The target is a fibrillarin-like rRNA/tRNA 2'-O-methyltransferase from Candidatus Woesearchaeota.

Target sequence: MGAEKVDNPLLIVEKKATFTKALVKGPVYGEKTFTRKDGQWREWVPKRSKLCAAIRKGMRQFPFDNDSTVLYLGAASGTTVSHVSDLCPEGMIFAVEFSPDTGRQLMLLAKKRGNIAPIIADANQPITYAPRVWPAEILYQDVAQRNQVDILKRNAQMLLKQGGTAFLCCKARSIDVARNPADIFAQVRGELKGMFQILEELDLRPFTMDHRFYVMRKL

Starting binder sequence: MKFRLIGEGEIVVFLAEAKDESLEEIKERVKREVEKRGFEYEVDEFRAFTAIDAKLDNNELIFYIYKKEGKNKVLAEADTDDPQVREILKALE

All structures and binding effects described here are predicted by computation, and none is measured.

## Candidate 1: F49L and L75F

The binder's F49 rests against the target's A117, P118 and R132, and its L75 against P131 and R132. What happens if phenylalanine and leucine trade places?

Prediction: The candidate ranks far worse than the starting design, which is kept. No reliable binding arrangement emerges, so the new contacts are unknown. Leucine may fill too little space at 49, or the ring may fit poorly at 75.

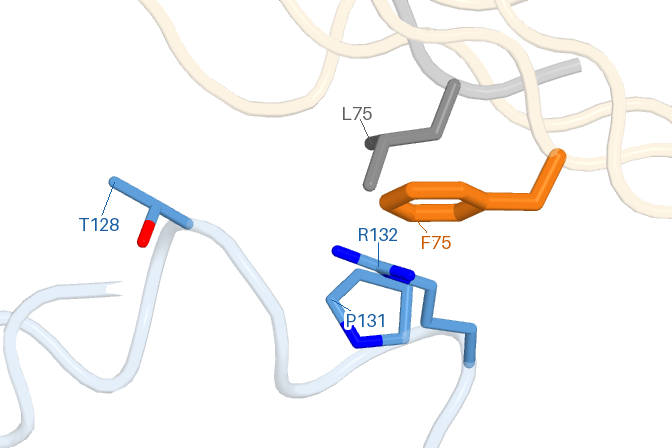
L75F beside target T128, P131 and R132, with the old side chain gray, the new one orange and target residues blue. Throughout, dashed lines are the polar contacts of just the one model drawn; only those that persist from model to model count as bonds in the text.

## Candidate 2: F46Y and Y66D

Binder F46 lies against target M107, A110 and P118. Binder Y66 covers target P131 and R132 and hydrogen-bonds to the P131 backbone. How do more polar side chains fare here?

Prediction: Binding is predicted to be much weaker. Y46 loses M107, D66 only grazes P131 and R132, and binder F49 slips off P118. Lost nonpolar contact is a plausible cause, though either substitution could be responsible.

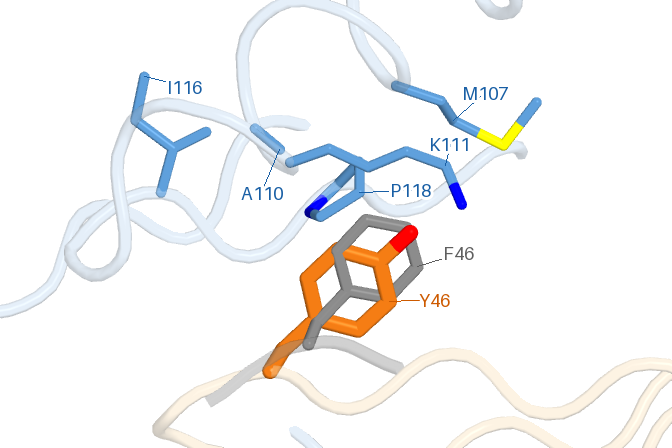
F46Y with target M107, A110 and P118.

## Candidate 3: E77Y

The binder's E77 forms a salt bridge with the target's R132. Can a tyrosine take its place?

Prediction: This substitution is strongly harmful. Y77 hydrogen-bonds to the target's T128 backbone, but the salt bridge disappears, as does the bond from binder Y66 to P131. The bulky ring may disturb its neighbors while removing a charge that complements R132.

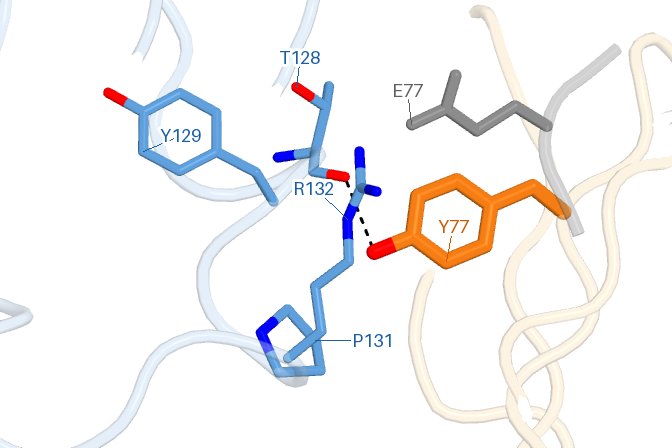
E77Y near target T128, P131 and R132.

## Candidate 4: V13S and Y64W

Binder V13 touches target T128, while binder Y64 leans on target R132 and hydrogen-bonds to it. What comes of shrinking one and enlarging the other?

Prediction: The pair ranks far worse. S13 hardly reaches T128, W64 touches R132 without a hydrogen bond, and binder L75 loses P131. A looser fit along this part of the target could explain the drop, but the two effects cannot be separated.

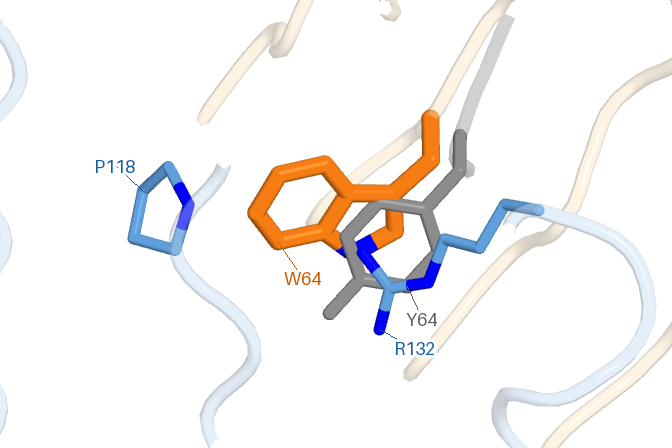
Y64W with target P118 and R132.

## Candidate 5: R47E and E77R

R47, in a binder loop, hydrogen-bonds to the backbones of target G91 and G114 and touches M92, G114 and N115. Binder E77 pairs with target R132. Can the two charges be swapped?

Prediction: Predicted binding is far weaker, and the model finds no dependable placement for the binder. Glutamate cannot donate hydrogen bonds to backbone carbonyls as arginine can, and R77 might repel R132. Either could be enough.

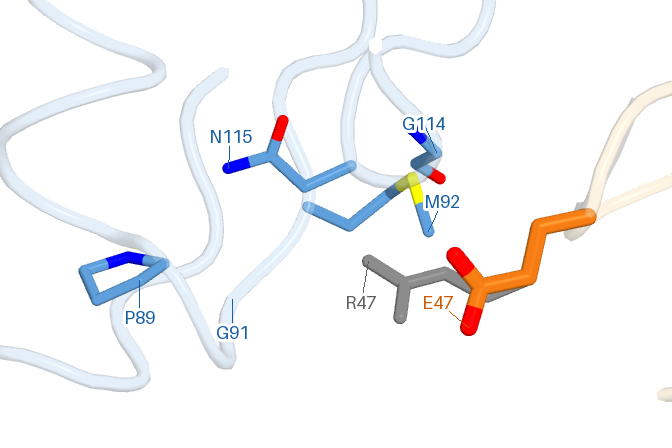
R47E laid onto the earlier design's pose, near target G91, M92, G114 and N115.

## Candidate 6: F49W

The starting design is still the best so far, and its F49 contacts target A117, P118 and R132. What does a larger aromatic side chain do here?

Prediction: The candidate ranks better, and W49 is carried forward. Tryptophan keeps those contacts and also reaches target F94 and I119. Its wider ring system probably fills a largely nonpolar surface that phenylalanine only partly covers. Because it is the sole change, the gain can be assigned to it.

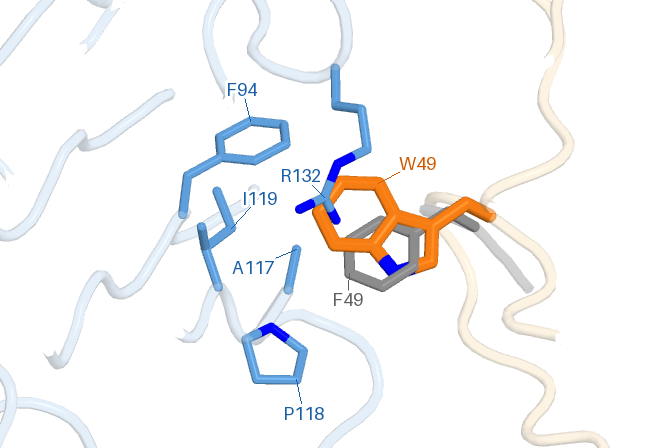
F49W with target F94, A117, P118, I119 and R132.

## Candidate 7: E8K

E8, on the binder's first strand, only brushes the target's Q125. Does reversing its charge matter?

Prediction: The substitution is harmless but brings no clear gain, so it is not kept. K8 makes no lasting contact with the target. The position seems too peripheral for its charge to count.

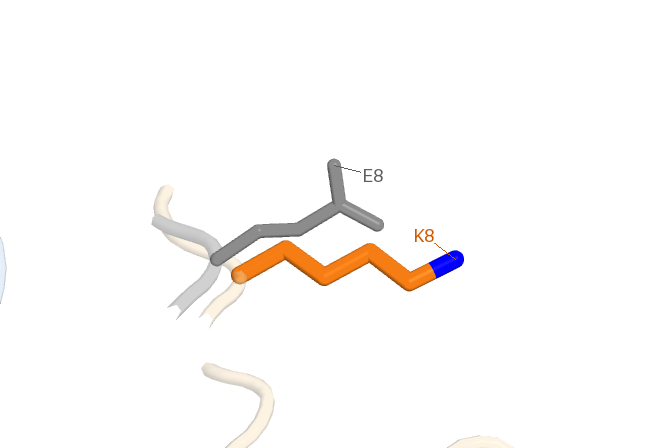
E8K, with no target residue close enough to be drawn.

## Candidate 8: L75K

In the best design so far, L75 sits against the target's P131. How does a long, positively charged side chain do there?

Prediction: It ranks far worse. K75 hydrogen-bonds to the target's T128 backbone, but it also brings its charge close to R132, and binder E77 loses its salt bridge to that arginine. Repulsion and the lost proline contact likely outweigh the new bond.

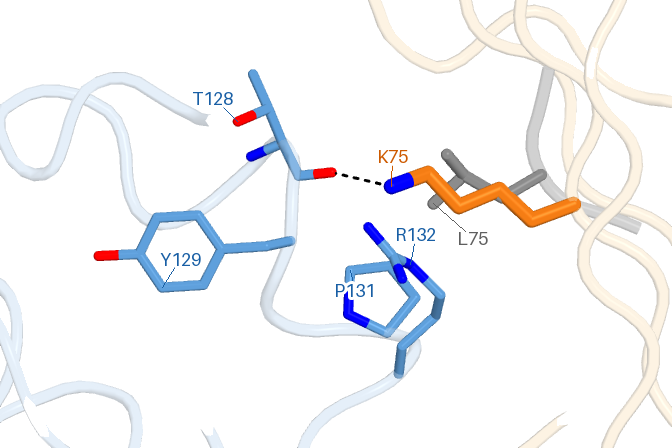
L75K near target T128, P131 and R132.

## Candidate 9: L15Q and D44L

Binder L15 touches target P131, and binder D44 forms a salt bridge with target K111. What if the first becomes polar and the second nonpolar?

Prediction: The modelled binding is weaker. Q15 still touches P131, whereas L44 makes only glancing contact with target M107 and K111. The missing salt bridge is the most visible explanation, although glutamine may also suit the proline less well.

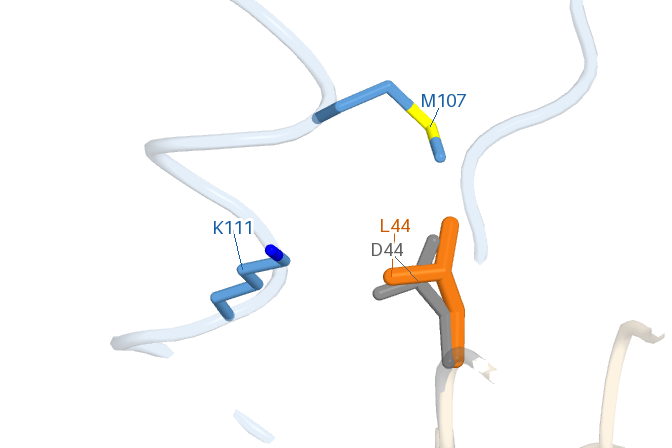
D44L with target M107 and K111.

## Candidate 10: R47V and Y66A

Binder R47 lies along target M92, G114 and N115, bonding to the G114 backbone. Binder Y66 meets target P131 and R132, bonding to the P131 backbone. Are small nonpolar residues enough?

Prediction: Together these substitutions are very harmful. V47 retains M92 and G114 but loses N115 and the hydrogen bond, while A66 makes no consistent target contact. Both side chains are probably too short to do the work of the originals.

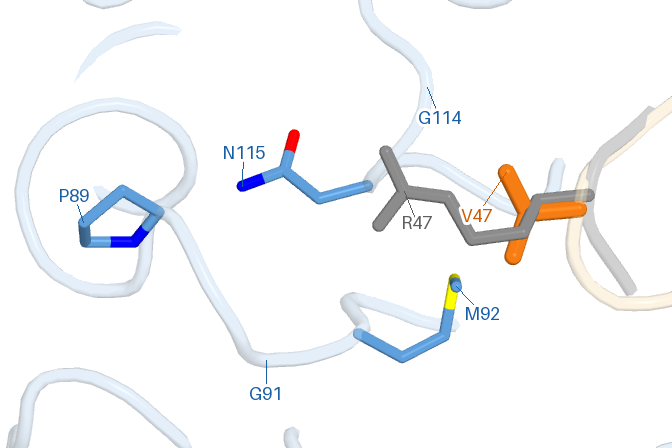
R47V with target M92, G114 and N115.

## Candidate 11: Y64F and Y66F

Binder Y64 now simply rests against target R132. Y66 touches P131 and R132 and still bonds to the P131 backbone. What follows from removing both hydroxyl groups?

Prediction: Predicted binding is stronger, and both substitutions join W49 in the best design so far. The rings keep their contacts, and binder K68 gains contact with P131, although the hydrogen bond from position 66 is gone. The rings thus appear to matter more than the hydroxyls, which can be costly to bury. Which substitution contributes more is unresolved.

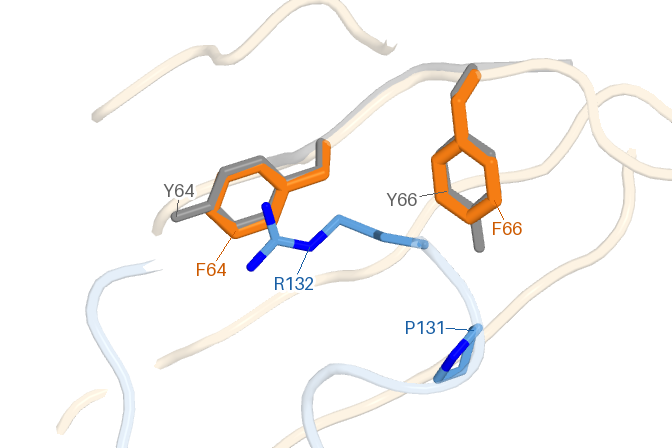
Y64F and Y66F with target P131 and R132.

## Candidate 12: F46Y and W49Q

Binder F46 contacts target M107, A110 and P118, and binder W49 spans F94, A117, P118, I119 and R132. Can polar groups serve on these surfaces?

Prediction: The candidate ranks far below the best design so far. Y46 again loses M107, and Q49 trades the tryptophan's broad contact for a hydrogen bond to R132. That bond seems poor compensation for uncovering so much nonpolar surface.

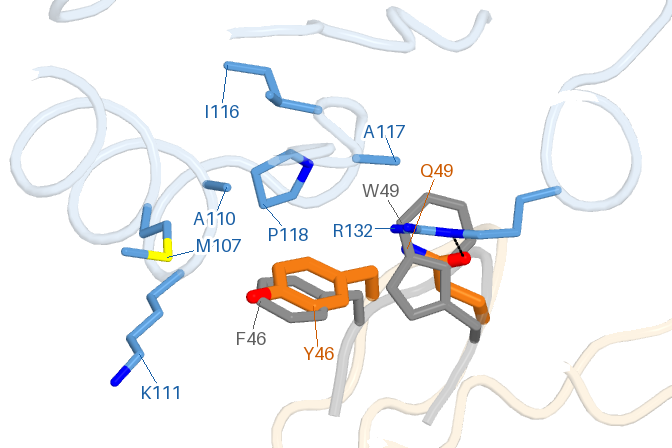
F46Y and W49Q with target M107, A110, A117, P118 and R132.

## Candidate 13: L15F and W49Q

Binder L15 touches target P131, while W49 covers the target's strand from A117 to I119, along with F94 and R132. How does glutamine at 49 fare alongside a new ring at 15?

Prediction: Binding is again expected to be much weaker. F15 stays on P131, Q49 only hydrogen-bonds to R132, and binder A48 picks up target M92 and F94. W49Q is shared with the previous candidate, making it the likelier cause, though L15F is not tested alone.

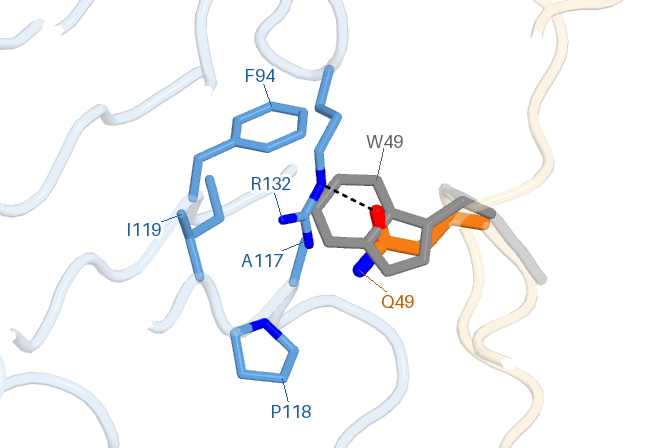
W49Q with target F94, A117, P118, I119 and R132.

## Candidate 14: F64S and F66W

The binder's F64 and F66 both touch target R132, and F66 also touches P131. What happens when bulk moves from one to the other?

Prediction: This combination ranks worse. S64 hydrogen-bonds to R132 and W66 keeps the contacts of F66. However, binder W49 loses P118, and binder K68 loses its bonds to the A130 and P131 backbones. The altered sizes may shift the binder enough to disturb these neighbors.

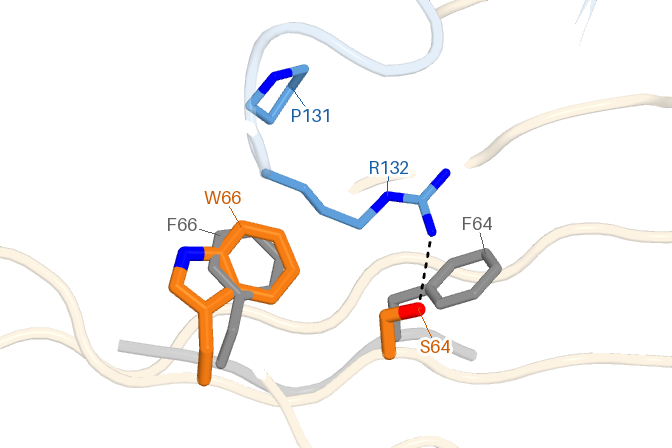
F64S and F66W with target P131 and R132.

## Candidate 15: K68E

Binder K68 hydrogen-bonds to the backbones of target A130, P131 and V133, and lies against P131. Can an acidic residue stand in?

Prediction: The change is severely harmful, leaving no credible model of the complex. Backbone carbonyls near the end of the target's helix likely welcome lysine's positive, hydrogen-donating tip. Glutamate would face them with oxygens of its own.

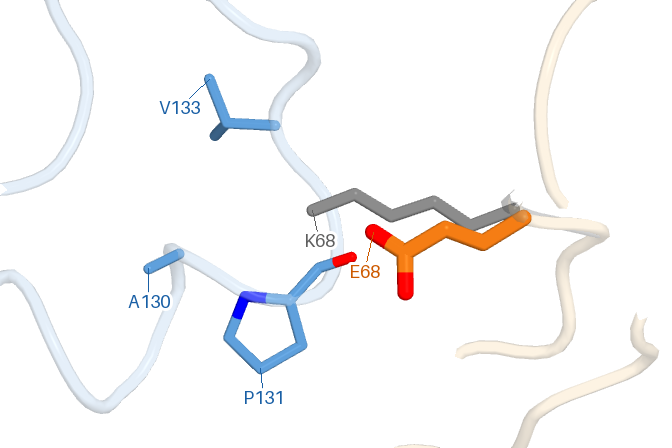
K68E laid onto the earlier design's pose, near target A130, P131 and V133.

## Candidate 16: F46Y and L75F

Binder F46 meets target M107, A110 and P118, and binder L75 meets P131 and R132. Is there room to enlarge both?

Prediction: The modelled binding is far weaker. F75 adds contact with target T128, but Y46 loses M107 and binder W49 loses P118. Every candidate with F46Y gives up M107, suggesting that the hydroxyl displaces the ring. L75F also appears in another poorly ranked pair, so it may share the blame.

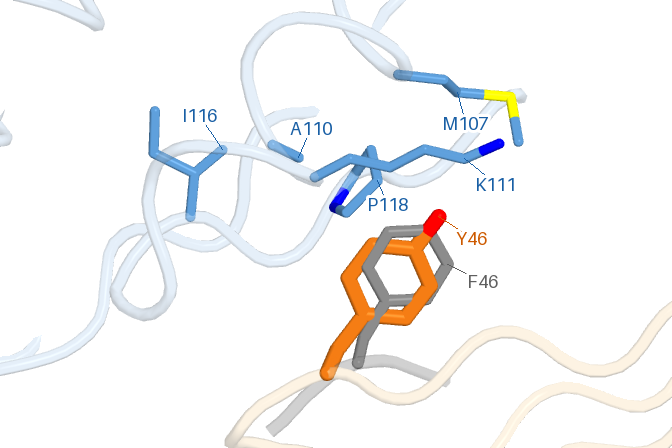
F46Y with target M107, A110 and P118.

## Candidate 17: F46G and E77K

Binder F46 occupies the patch formed by target M107, A110 and P118, while binder E77 pairs with R132. What results from removing the ring and reversing the charge?

Prediction: The candidate ranks far worse, and the binder adopts a different pose. G46 has no stable target contact. K77 now bonds to the backbones of target A110, R113 and I116 and touches A110 and K111. Losing a nonpolar anchor and putting a positive charge near R132 could both disfavor the original arrangement.

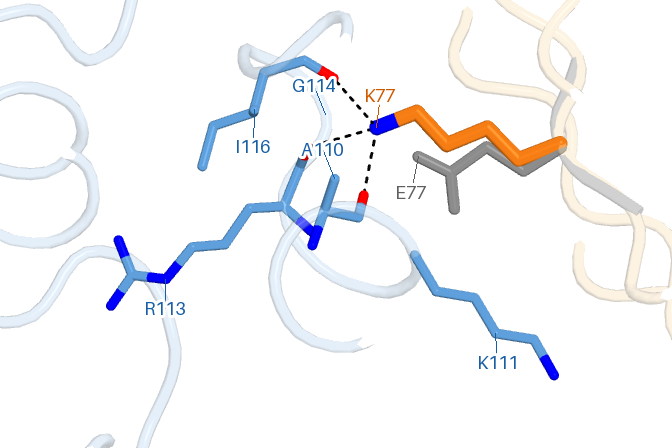
E77K with the old binder laid onto the new pose, near target A110, K111, R113 and I116.

## Candidate 18: G7F and K68R

Binder G7 has no regular contact with the target, and binder K68 touches target P131 and bonds to the backbones of A130, P131 and V133. What do larger side chains do at these positions?

Prediction: The pair is helpful, and both substitutions are kept. F7 reaches target Q125, I127 and T128, while R68 preserves the bonds to P131 and V133. Binder I6 loses P131 and E77 loses its salt bridge, so that bridge is evidently not indispensable. The new surface covered by F7 is a plausible source of the gain, though neither substitution is tested alone.

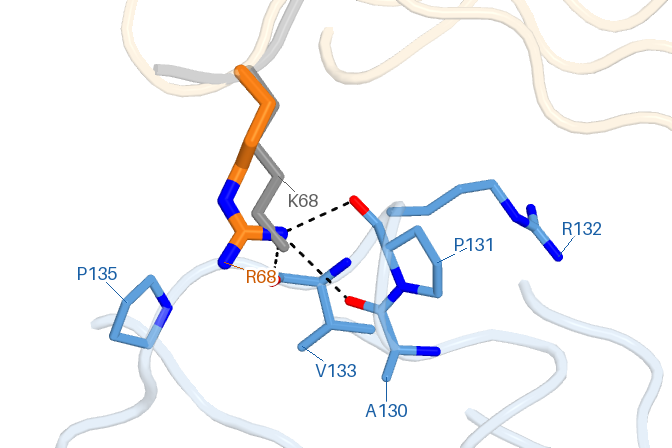
K68R with target A130, P131 and V133.

## The resulting design

Candidate 18 is the best overall. It carries G7F, F49W, Y64F, Y66F and K68R, ranks far better than the start, and has a confidently predicted interface.

Final binder sequence: MKFRLIFEGEIVVFLAEAKDESLEEIKERVKREVEKRGFEYEVDEFRAWTAIDAKLDNNELIFFIFKREGKNKVLAEADTDDPQVREILKALE

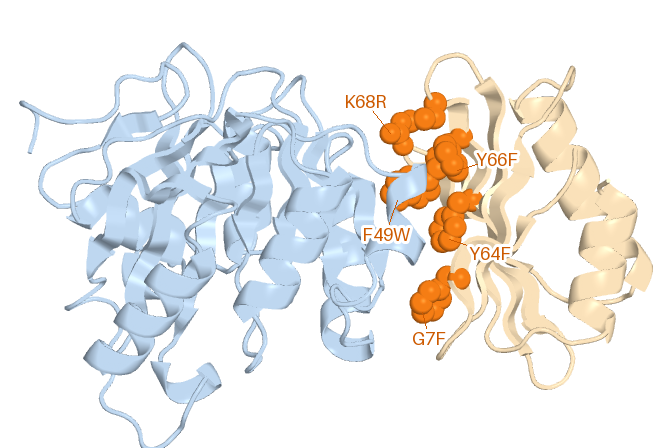
The whole final complex, with the target pale blue, the binder pale orange and the side chains that differ from the start as orange spheres.

## What this target wants

The predictions favor broad nonpolar contact from the binder's strands. Tryptophan at binder position 49 has the clearest support, covering target F94, A117, P118, I119 and R132. Phenylalanine suits position 46, against M107, A110 and P118. Around target P131 and R132, the favored binder residues are F64, F66 and L75, with L15 alongside. Binder F7, I11 and V13 extend the interface over target T128.

Polar contacts border this surface. The predictions favor lysine or arginine at binder position 68, facing the target backbone. More tentatively, they favor keeping R47 by the target's G91 and N115, and D44 opposite K111. E77 is also worth retaining, since every candidate replacing it ranks far worse, even though its salt bridge is absent from the final model.

The predictions disfavor an acid at binder position 68, lysine at 75 and tyrosine at 77. Evidence from paired substitutions also argues against tyrosine or glycine at 46, smaller side chains at 49 or 66, phenylalanine at 75 and positive charge at 77. Above all, they favor keeping the target's nonpolar patches covered over trading that coverage for a new hydrogen bond.